Biochemist: The target is a heavy metal transport/detoxification protein from Acrocarpospora: MTTHAYVVQGMHCQNCVATLTGKVSQVPGVSGVDIDLPTGRMEITGADPVVDAAIRQIIEESGYTLT

The starting antibody Fv, numbered sequentially along each chain, is: VH: DVKLVESGGGLVKLGGSLKLSCAASGFTFSDFWMSWVRQTPEKRLELVAVITQRGFTKYYPDTVKGRFTISRDNAQNTLYLQMSSLKSEDTALYYCARISIAMGFAMDYWGQGTTLTVSS VL: DVVMTQTPLSLPVSLGDQASISCRSSQSLDDSDGPPSPHWYLQKPGQSPKLLIYKISNRFSGVPDRFSGSGSGTDFTLKISRVEAEDLGVYFCSQSSVETSTFGGGTKLEIK

Predicted starting complex, target first:
């Protein structure tokens, strides 16, 4: 299992974190999700480059921006 | 083999404080969300706290919010529950449980529990 | 919070019977962005709970195929096709689809 980090912009509340966590948790191969609301840092455990594309798509479809 | 061992329970007076520990082994502790679940004397199960793998996010039901703090030490493979302002309704058997995100946040392994009794 | 209501509270059976346990949620579990639930746990006498079924219908590792889960929306069922002595204990459903996880009140499966 590996950990991948993302910086997500546009999240402003715990409901946003909960929603994104729920969506990302359903990507095949994901075993861990941790989002730090103040910084926008999201750590995903279990993802690889193929899973990375699915994560990025979910973030963008949710209306957030990656840096 | 996944193993979770709770400790630190005991008898505490109303308004008191106590810290529970859970020693984890048999898996990569830092990869998993962890939880505390309590079983009341009436045998009801209640979620008490959840912590993400790095501890960036913690969740509490309203019944304990502000009184309980979940934490973890990933270097020591240990989960904690700091309890304060204890009430009689906090009397319960406290379980440490591992959360599997892949299984829809099911609690796939549980410890044997440690008992908290709150007395007047 | 989502209330999970289990029926019956006690289910007396003879060995070899079919058993059916109901779990009803106070709101639809299909309407959330979270993963499917409920999950089912068995607590045998003197033991901690053990995961039995996850995400409505998936058996956890080592769970015999006489156990099956089903349902959608607000109504969910655990079935045991032929009850064995090792199946006795208290069954709990729990939801993790909407906000903080909540548990049903339990159903005690016991011998008549």
């Amino acid at each position: 299992m590996t950990t991948h980090a993302y910086v997500v912009q546009g999240m402003h509340c715990q409901n946003c974190v909960a929603t994104l966590t729920g969506k990302v948790s359903q990507v095949p191969g994901v075993s861990g999700v941790d989002i730090d609301l103040p910084t926008g840092r999201m750590e995903i455990t279990g993802a690889d480059p193929v899973v990375d594309a699915a994560i990025r798509q979910i973030i963008e479809e949710s209306g957030y921006t990656l840096t | 083999d996944v193993k979770l061992v709770e400790s630190g329970g005991g008898l505490v007076k109303l308004g008191g404080s106590l810290k529970l520990s859970c020693a984890a082994s048999g898996f990569t502790f830092s990869d998993f969300w962890m939880s505390w679940v309590r079983q009341t004397p009436e045998k009801r199960l209640e979620l008490v706290a959840v912590i993400t793998q790095r501890g960036f996010t913690k969740y509490y039901p309203d019944t304990v919010k502000g009184r309980f703090t979940i934490s973890r030490d990933n270097a020591q493979n240990t989960l904690y529950l700091q309890m304060s302002s204890l009430k009689s309704e906090d009397t319960a058997l406290y379980y440490c449980a591992r959360i599997s995100i892949a299984m829809g946040f099911a609690m796939d392994y549980w410890g044997q529990g440690t008992t908290l009794t709150v007395s007047s | 919070d989502v209330v999970m209501t289990q029926t019956p509270l006690s289910l007396p059976v003879s060995l070899g019977d079919q058993a059916s346990i109901s779990c009803r949620s106070s709101q639809s579990l299909d309407d959330s962005d979270g993963p499917p639930s409920p999950h089912w746990y068995l607590q045998k006498p003197g033991q901690s709970p053990k995961l039995l079924i996850y995400k409505i219908s998936n058996r956890f590792s080592g769970v015999p195929d006489r156990f099956s889960g089903s349902g959608s929306g607000t109504d969910f069922t655990l079935k045991i096709s032929r009850v064995e002595a090792e199946d006795l204990g208290v069954y709990f459903c729990s939801q993790s689809s909407v906000e903080t996880s909540t548990f049903g009140g339990g159903t005690k499966l016991e011998i008549k």

Structural biologist: All the structures and outcomes here are computed by a model, not measured.

Biochemist: If you try heavy Phe56Thr with light Gly34Tyr and Pro35Gly, what do you anticipate for binding?

Structural biologist: A predicted decline. Heavy Phe56, in CDR-H2, lies across the target's Asp34, Ile35, Asp36, Arg41 and Glu43, while the two CDR-L1 residues sit by target Gln26. Threonine offers much less surface than the ring, but the mutant has no reliable placement, and I can't single out one change.

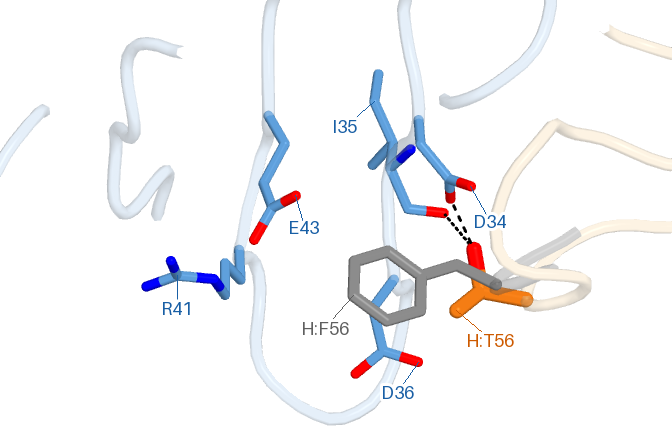
Heavy Phe56Thr near target Asp34, Asp36 and Glu43, with the old side chain gray, the new one orange and target residues blue. Here and below, any dashes link polar atoms that lie close in one sampled model; the description keeps to bonds found in a majority of the models.

Biochemist: Tag heavy Phe56Arg as better, worse or a tie.

Structural biologist: A predicted tie, so the starting design remains the running best. Arginine forms a salt bridge with target Asp36, but gives up the ring's contacts with Ile35 and Glu43 and brings its positive charge near target Arg41. Those effects may cancel.

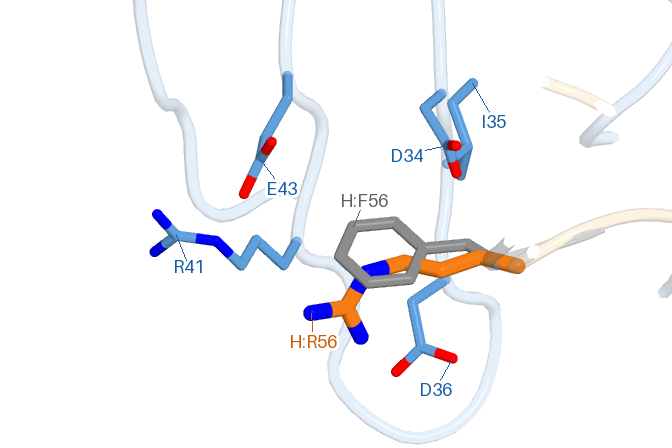
Heavy Phe56Arg with target Asp34, Asp36 and Arg41.

Biochemist: Tell me whether heavy Asp31Arg, Thr52Ile and Thr57Glu together affect binding.

Structural biologist: They seem to: predicted binding weakens greatly, and the model can't settle on a complex. Heavy Asp31 only grazes the target, but Thr52 hydrogen-bonds to target Asp34, and Thr57 to the backbone of target Ile35. Isoleucine has no hydroxyl, and glutamate would put negative charge near Asp34. Either could hurt.

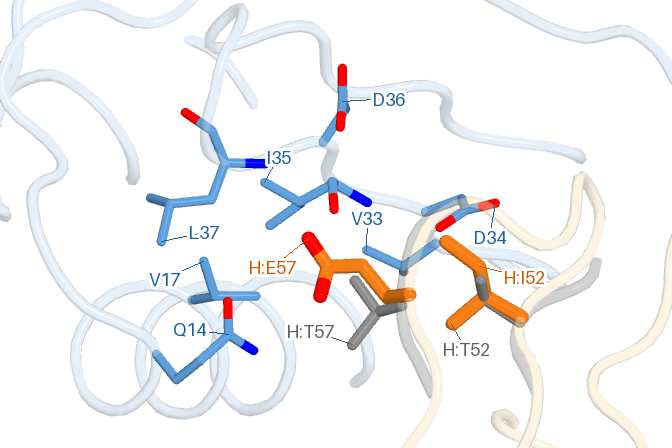
Heavy Thr57Glu and Thr52Ile, laid onto the earlier design's pose, near target Asp34 and Ile35.

Biochemist: Predict the consequence of heavy Phe56Lys and Ile101Val, with light Gly34Val, for target engagement.

Structural biologist: Probably stronger engagement, and this becomes the running best. Heavy Lys56 touches only target Asp34 and Asp36, whose charges suit it. Heavy Val101, in CDR-H3, keeps target Ser25, Ser31 and Gly32 but loses Val33. Light Val34 just brushes target Gln26, whose hydrogen bond shifts from the backbone of light Asp33 to that of Ser32. Light Val98 also gains target Ala18. No single change clearly explains the gain.

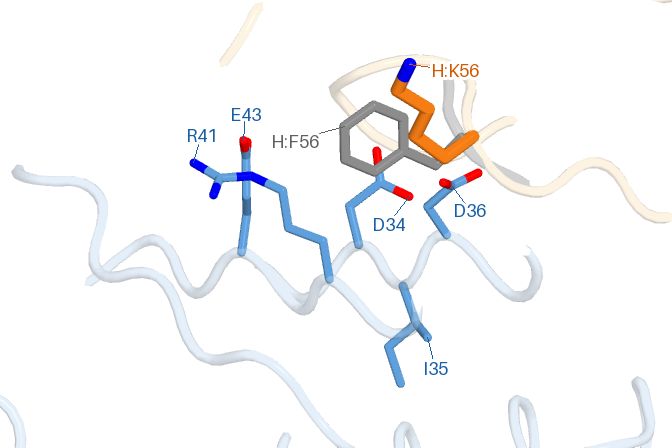
Heavy Phe56Lys with target Asp34, Ile35 and Asp36.

Biochemist: What would you anticipate from heavy Phe105Glu?

Structural biologist: A large predicted decline, with no dependable binding geometry. This CDR-H3 ring rests against Ser25 on the target's helix. I infer that the spot needs a bulky, nonpolar side chain and offers nothing to repay the cost of burying a charge.

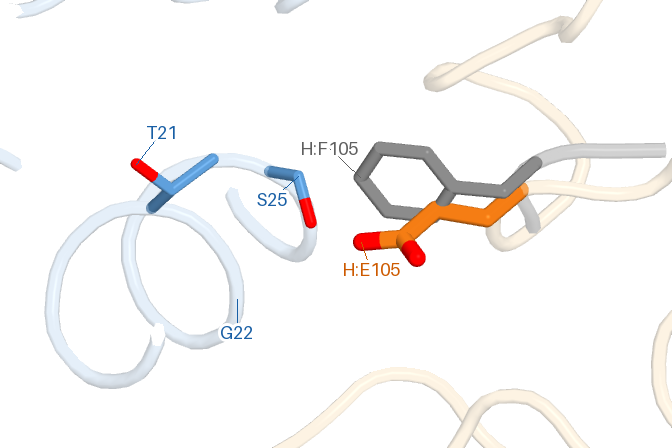
Heavy Phe105Glu beside target Thr21, Gly22 and Ser25.

Biochemist: Better, worse or a tie for heavy Thr57Asn?

Structural biologist: Better, by prediction, and it is carried forward. Asparagine keeps threonine's hydrogen bond to the backbone of target Ile35 and adds one to target Asp34. The backbone of heavy Lys56 now bonds to Asp34 too. The amide's longer reach probably completes a network around that carboxylate.

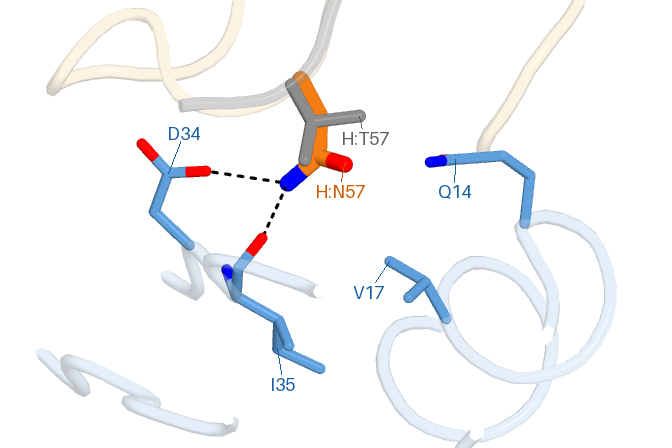
Heavy Thr57Asn with target Asp34 and Ile35.

Biochemist: Does combining heavy Gly55Asn and Phe105Gln with light Val34Tyr affect binding?

Structural biologist: It seems to: modelled binding weakens sharply, and the placement becomes uncertain. In the running best, the backbone of heavy Gly55 bonds to target Asp34, and that of light Val34 to target Gln26. Larger side chains might disturb either loop. Losing the Phe105 ring against target Ser25 is also suspect, though these effects aren't separable.

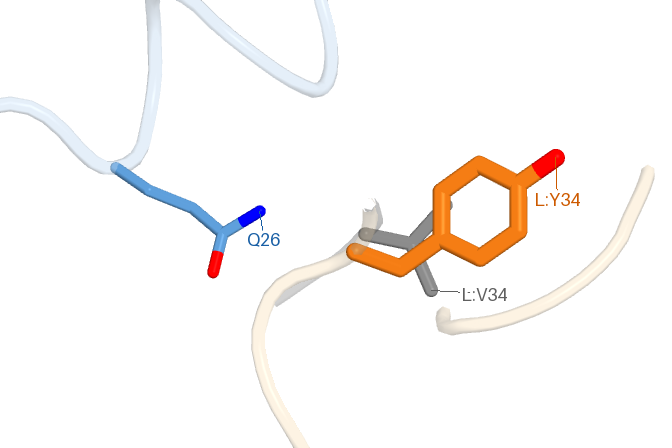
Light Val34Tyr, laid onto the earlier design's pose, beside target Gln26.

Biochemist: Predict engagement for heavy Lys56Phe with light Asp31Asn and Asp33Glu.

Structural biologist: Probably stronger, making a new running best. The restored phenylalanine keeps target Asp34 and Asp36 and recovers Ile35 and Glu43. Light Glu33 touches target Lys23, as aspartate did, and light 31 has no lasting contact either way. The ring's broader coverage is a plausible cause, but the light changes may contribute.

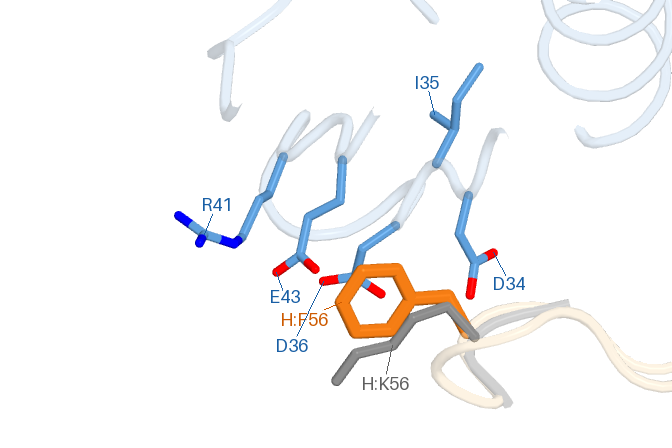
Heavy Lys56Phe with target Asp34, Ile35, Asp36 and Glu43.

Biochemist: If you try heavy Phe56Leu and Phe105Ser with light Glu33Trp, what do you expect?

Structural biologist: A steep predicted decline, leaving no trustworthy complex. The mutant removes the heavy-chain rings from both the target's Asp34 strand and its helix at Ser25, and takes away the acid beside target Lys23. With all that altered, I can't judge leucine itself.

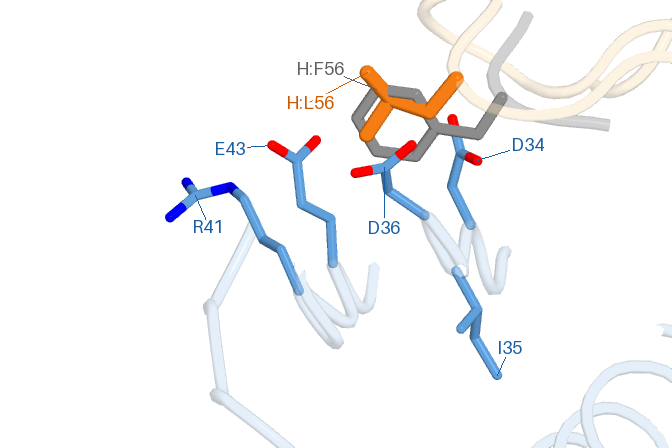
Heavy Phe56Leu near target Asp34, Ile35 and Asp36.

Biochemist: How would you tag heavy Trp33Asn and Phe105Asp with light Val34Leu?

Structural biologist: Far worse, in the prediction. Heavy Trp33, in CDR-H1, leans on target Thr21 and hydrogen-bonds to the backbone of target Val33; asparagine hardly reaches Val33. Heavy Asp105 loses target Ser25, light Leu34 only skims target Gln26, and CDR-L3 lets go of target Ala18 and Thr21. New heavy-chain contacts with target Thr3 and Thr45 apparently can't replace that hold on the helix.

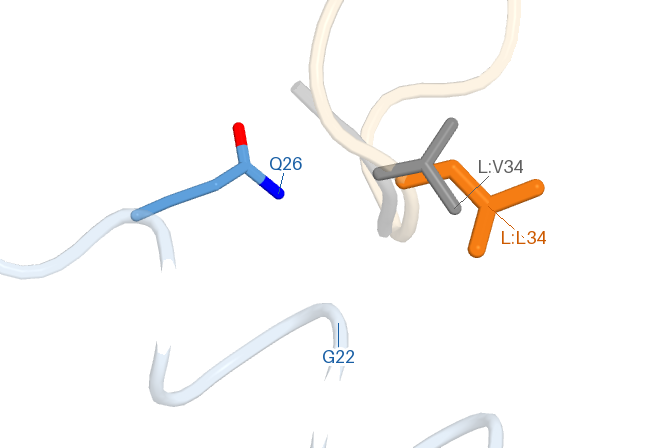
Light Val34Leu near target Gly22 and Gln26.

Biochemist: Tell me whether light Glu99Asp affects binding.

Structural biologist: It doesn't appear to in the model, and the running best stands. Glutamate, in CDR-L3, touches target Ala18, while the shorter aspartate makes no steady contact. That suggests the contact is worth little.

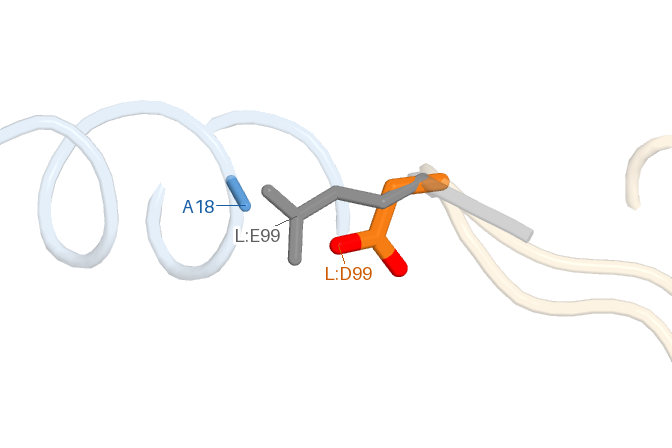
Light Glu99Asp near target Ala18.

Biochemist: Predict the consequence of heavy Trp33Tyr and Phe56Asp with light Val98Pro.

Structural biologist: Probably much weaker engagement, with no convincing docked arrangement. Tyrosine may not reproduce heavy Trp33's bond to the target Val33 backbone. Heavy Asp56 would face the target's acidic Asp34, Asp36 and Glu43. Proline could reshape CDR-L3 where light Val98 meets target Ala18 and Thr21. Any of these might be responsible.

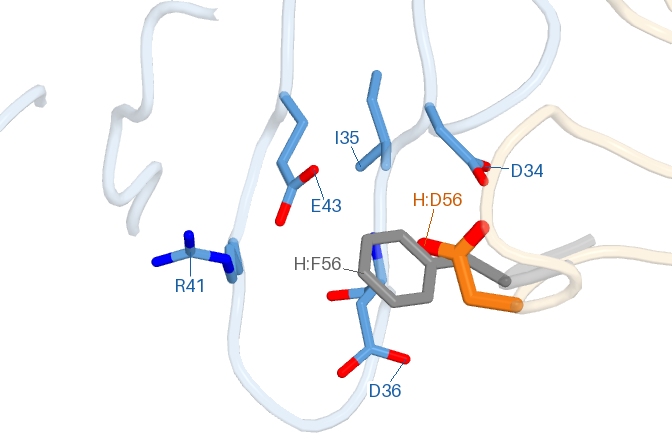
Heavy Phe56Asp, laid onto the earlier design's pose, near target Asp34, Asp36 and Glu43.

Biochemist: What do you anticipate from heavy Thr52Ile alone?

Structural biologist: A large predicted decline, and the model no longer places the antibody reliably. Threonine both touches and hydrogen-bonds to target Asp34. Isoleucine is similarly branched but larger and nonpolar, so it likely crowds the carboxylate while denying it a partner. This change could have been enough to sink the earlier mutant that contained it.

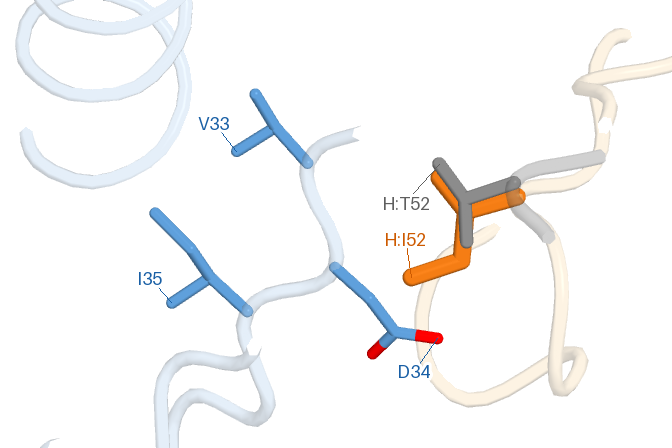
Heavy Thr52Ile with target Val33, Asp34 and Ile35.

Biochemist: Is heavy Phe56His better, worse or a tie?

Structural biologist: Worse, as predicted by the model. Histidine keeps the backbone bond to target Asp34 and still touches Asp34 and Asp36, but loses Ile35 and Glu43. The smaller ring seems to cover too little, without the salt bridge that may have compensated with arginine.

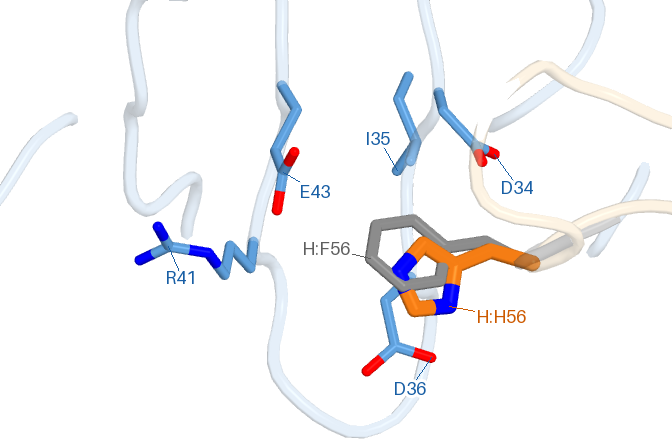
Heavy Phe56His with target Asp34, Ile35, Asp36 and Glu43.

Biochemist: Do heavy Val101Thr and Phe105Met, with light Ser32Phe, affect binding?

Structural biologist: They seem to: predicted binding weakens. Heavy Thr101 trades valine's close fit against target Ser25, Ser31 and Gly32 for hydrogen bonds to the backbone of the last two. Heavy Met105 scarcely reaches Ser25, while light Phe32 keeps the backbone bond to target Gln26. A looser fit around Ser25 is my inference, though no change is isolated.

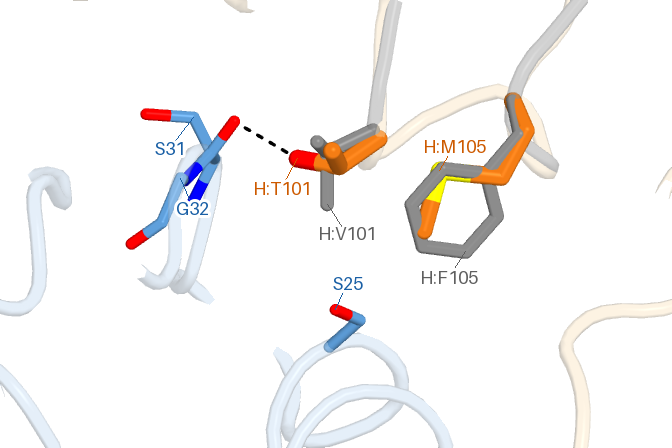
Heavy Val101Thr and Phe105Met with target Ser25, Ser31 and Gly32.

Biochemist: Predict engagement for heavy Phe56Tyr with light Ser32Leu and Glu99Leu.

Structural biologist: Probably no change, so the running best stays. Tyrosine keeps phenylalanine's contacts and adds a hydrogen bond to target Glu43. Light Leu32 retains the backbone bond to target Gln26, and light Leu99 loses target Ala18. The effects may be small or may offset each other.

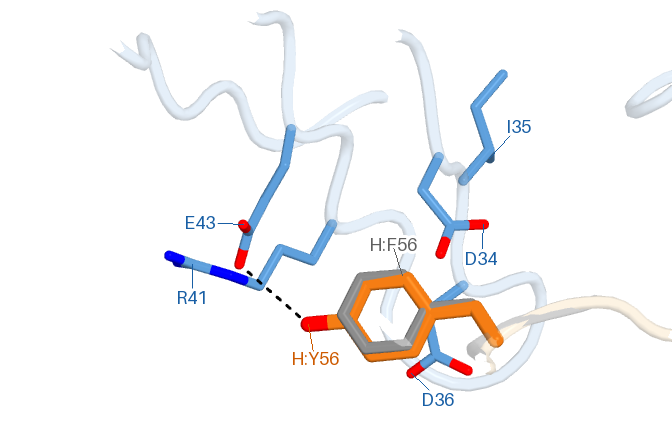
Heavy Phe56Tyr with target Asp34, Ile35, Asp36 and Glu43.

Biochemist: Which design comes out best overall?

Structural biologist: The one carrying heavy Thr57Asn and Ile101Val and light Asp31Asn, Asp33Glu and Gly34Val, with heavy Phe56 restored. It is predicted to bind far better than the start, through a confidently modelled interface.

Its sequence is: VH: DVKLVESGGGLVKLGGSLKLSCAASGFTFSDFWMSWVRQTPEKRLELVAVITQRGFNKYYPDTVKGRFTISRDNAQNTLYLQMSSLKSEDTALYYCARISVAMGFAMDYWGQGTTLTVSS VL: DVVMTQTPLSLPVSLGDQASISCRSSQSLDNSEVPPSPHWYLQKPGQSPKLLIYKISNRFSGVPDRFSGSGSGTDFTLKISRVEAEDLGVYFCSQSSVETSTFGGGTKLEIK

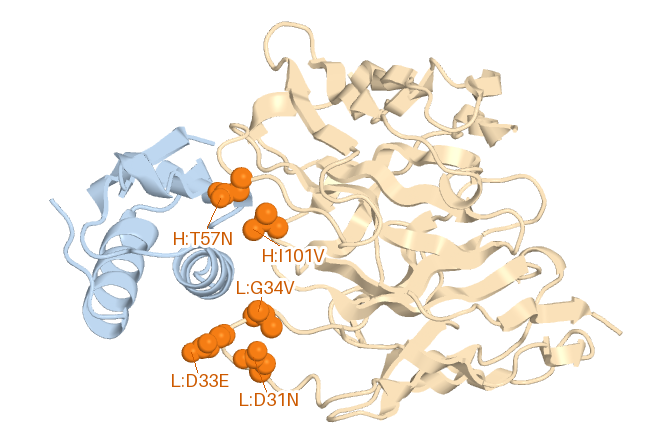
The whole final complex, with the target pale blue, the binder pale orange and side chains that differ from the start as orange spheres.

Biochemist: So what does this target want from a binder?

Structural biologist: The predictions favor surrounding target Asp34 with hydrogen bonds from CDR-H2: a hydroxyl at heavy 52, the backbone of heavy 54 to 56, and asparagine at heavy 57. Heavy Arg54 pairs with target Glu43 alongside. At heavy 56 they favor a broad ring, phenylalanine or perhaps tyrosine, though a long positive side chain is tolerated.

On the target's helix, they favor phenylalanine at heavy 105 and a small nonpolar residue at heavy 101, both against Ser25. The best design also keeps heavy Trp33 and light Val98 on target Thr21, an acid at light 33 by target Lys23, and CDR-L1 backbone bonds to target Gln26. Light 99 looks forgiving.

The clearest things to avoid are isoleucine at heavy 52, glutamate at heavy 105 and histidine at heavy 56. Other polar residues at heavy 105, acids at heavy 56 or 57, and replacing heavy Trp33 also look risky, but that evidence comes only from combined changes.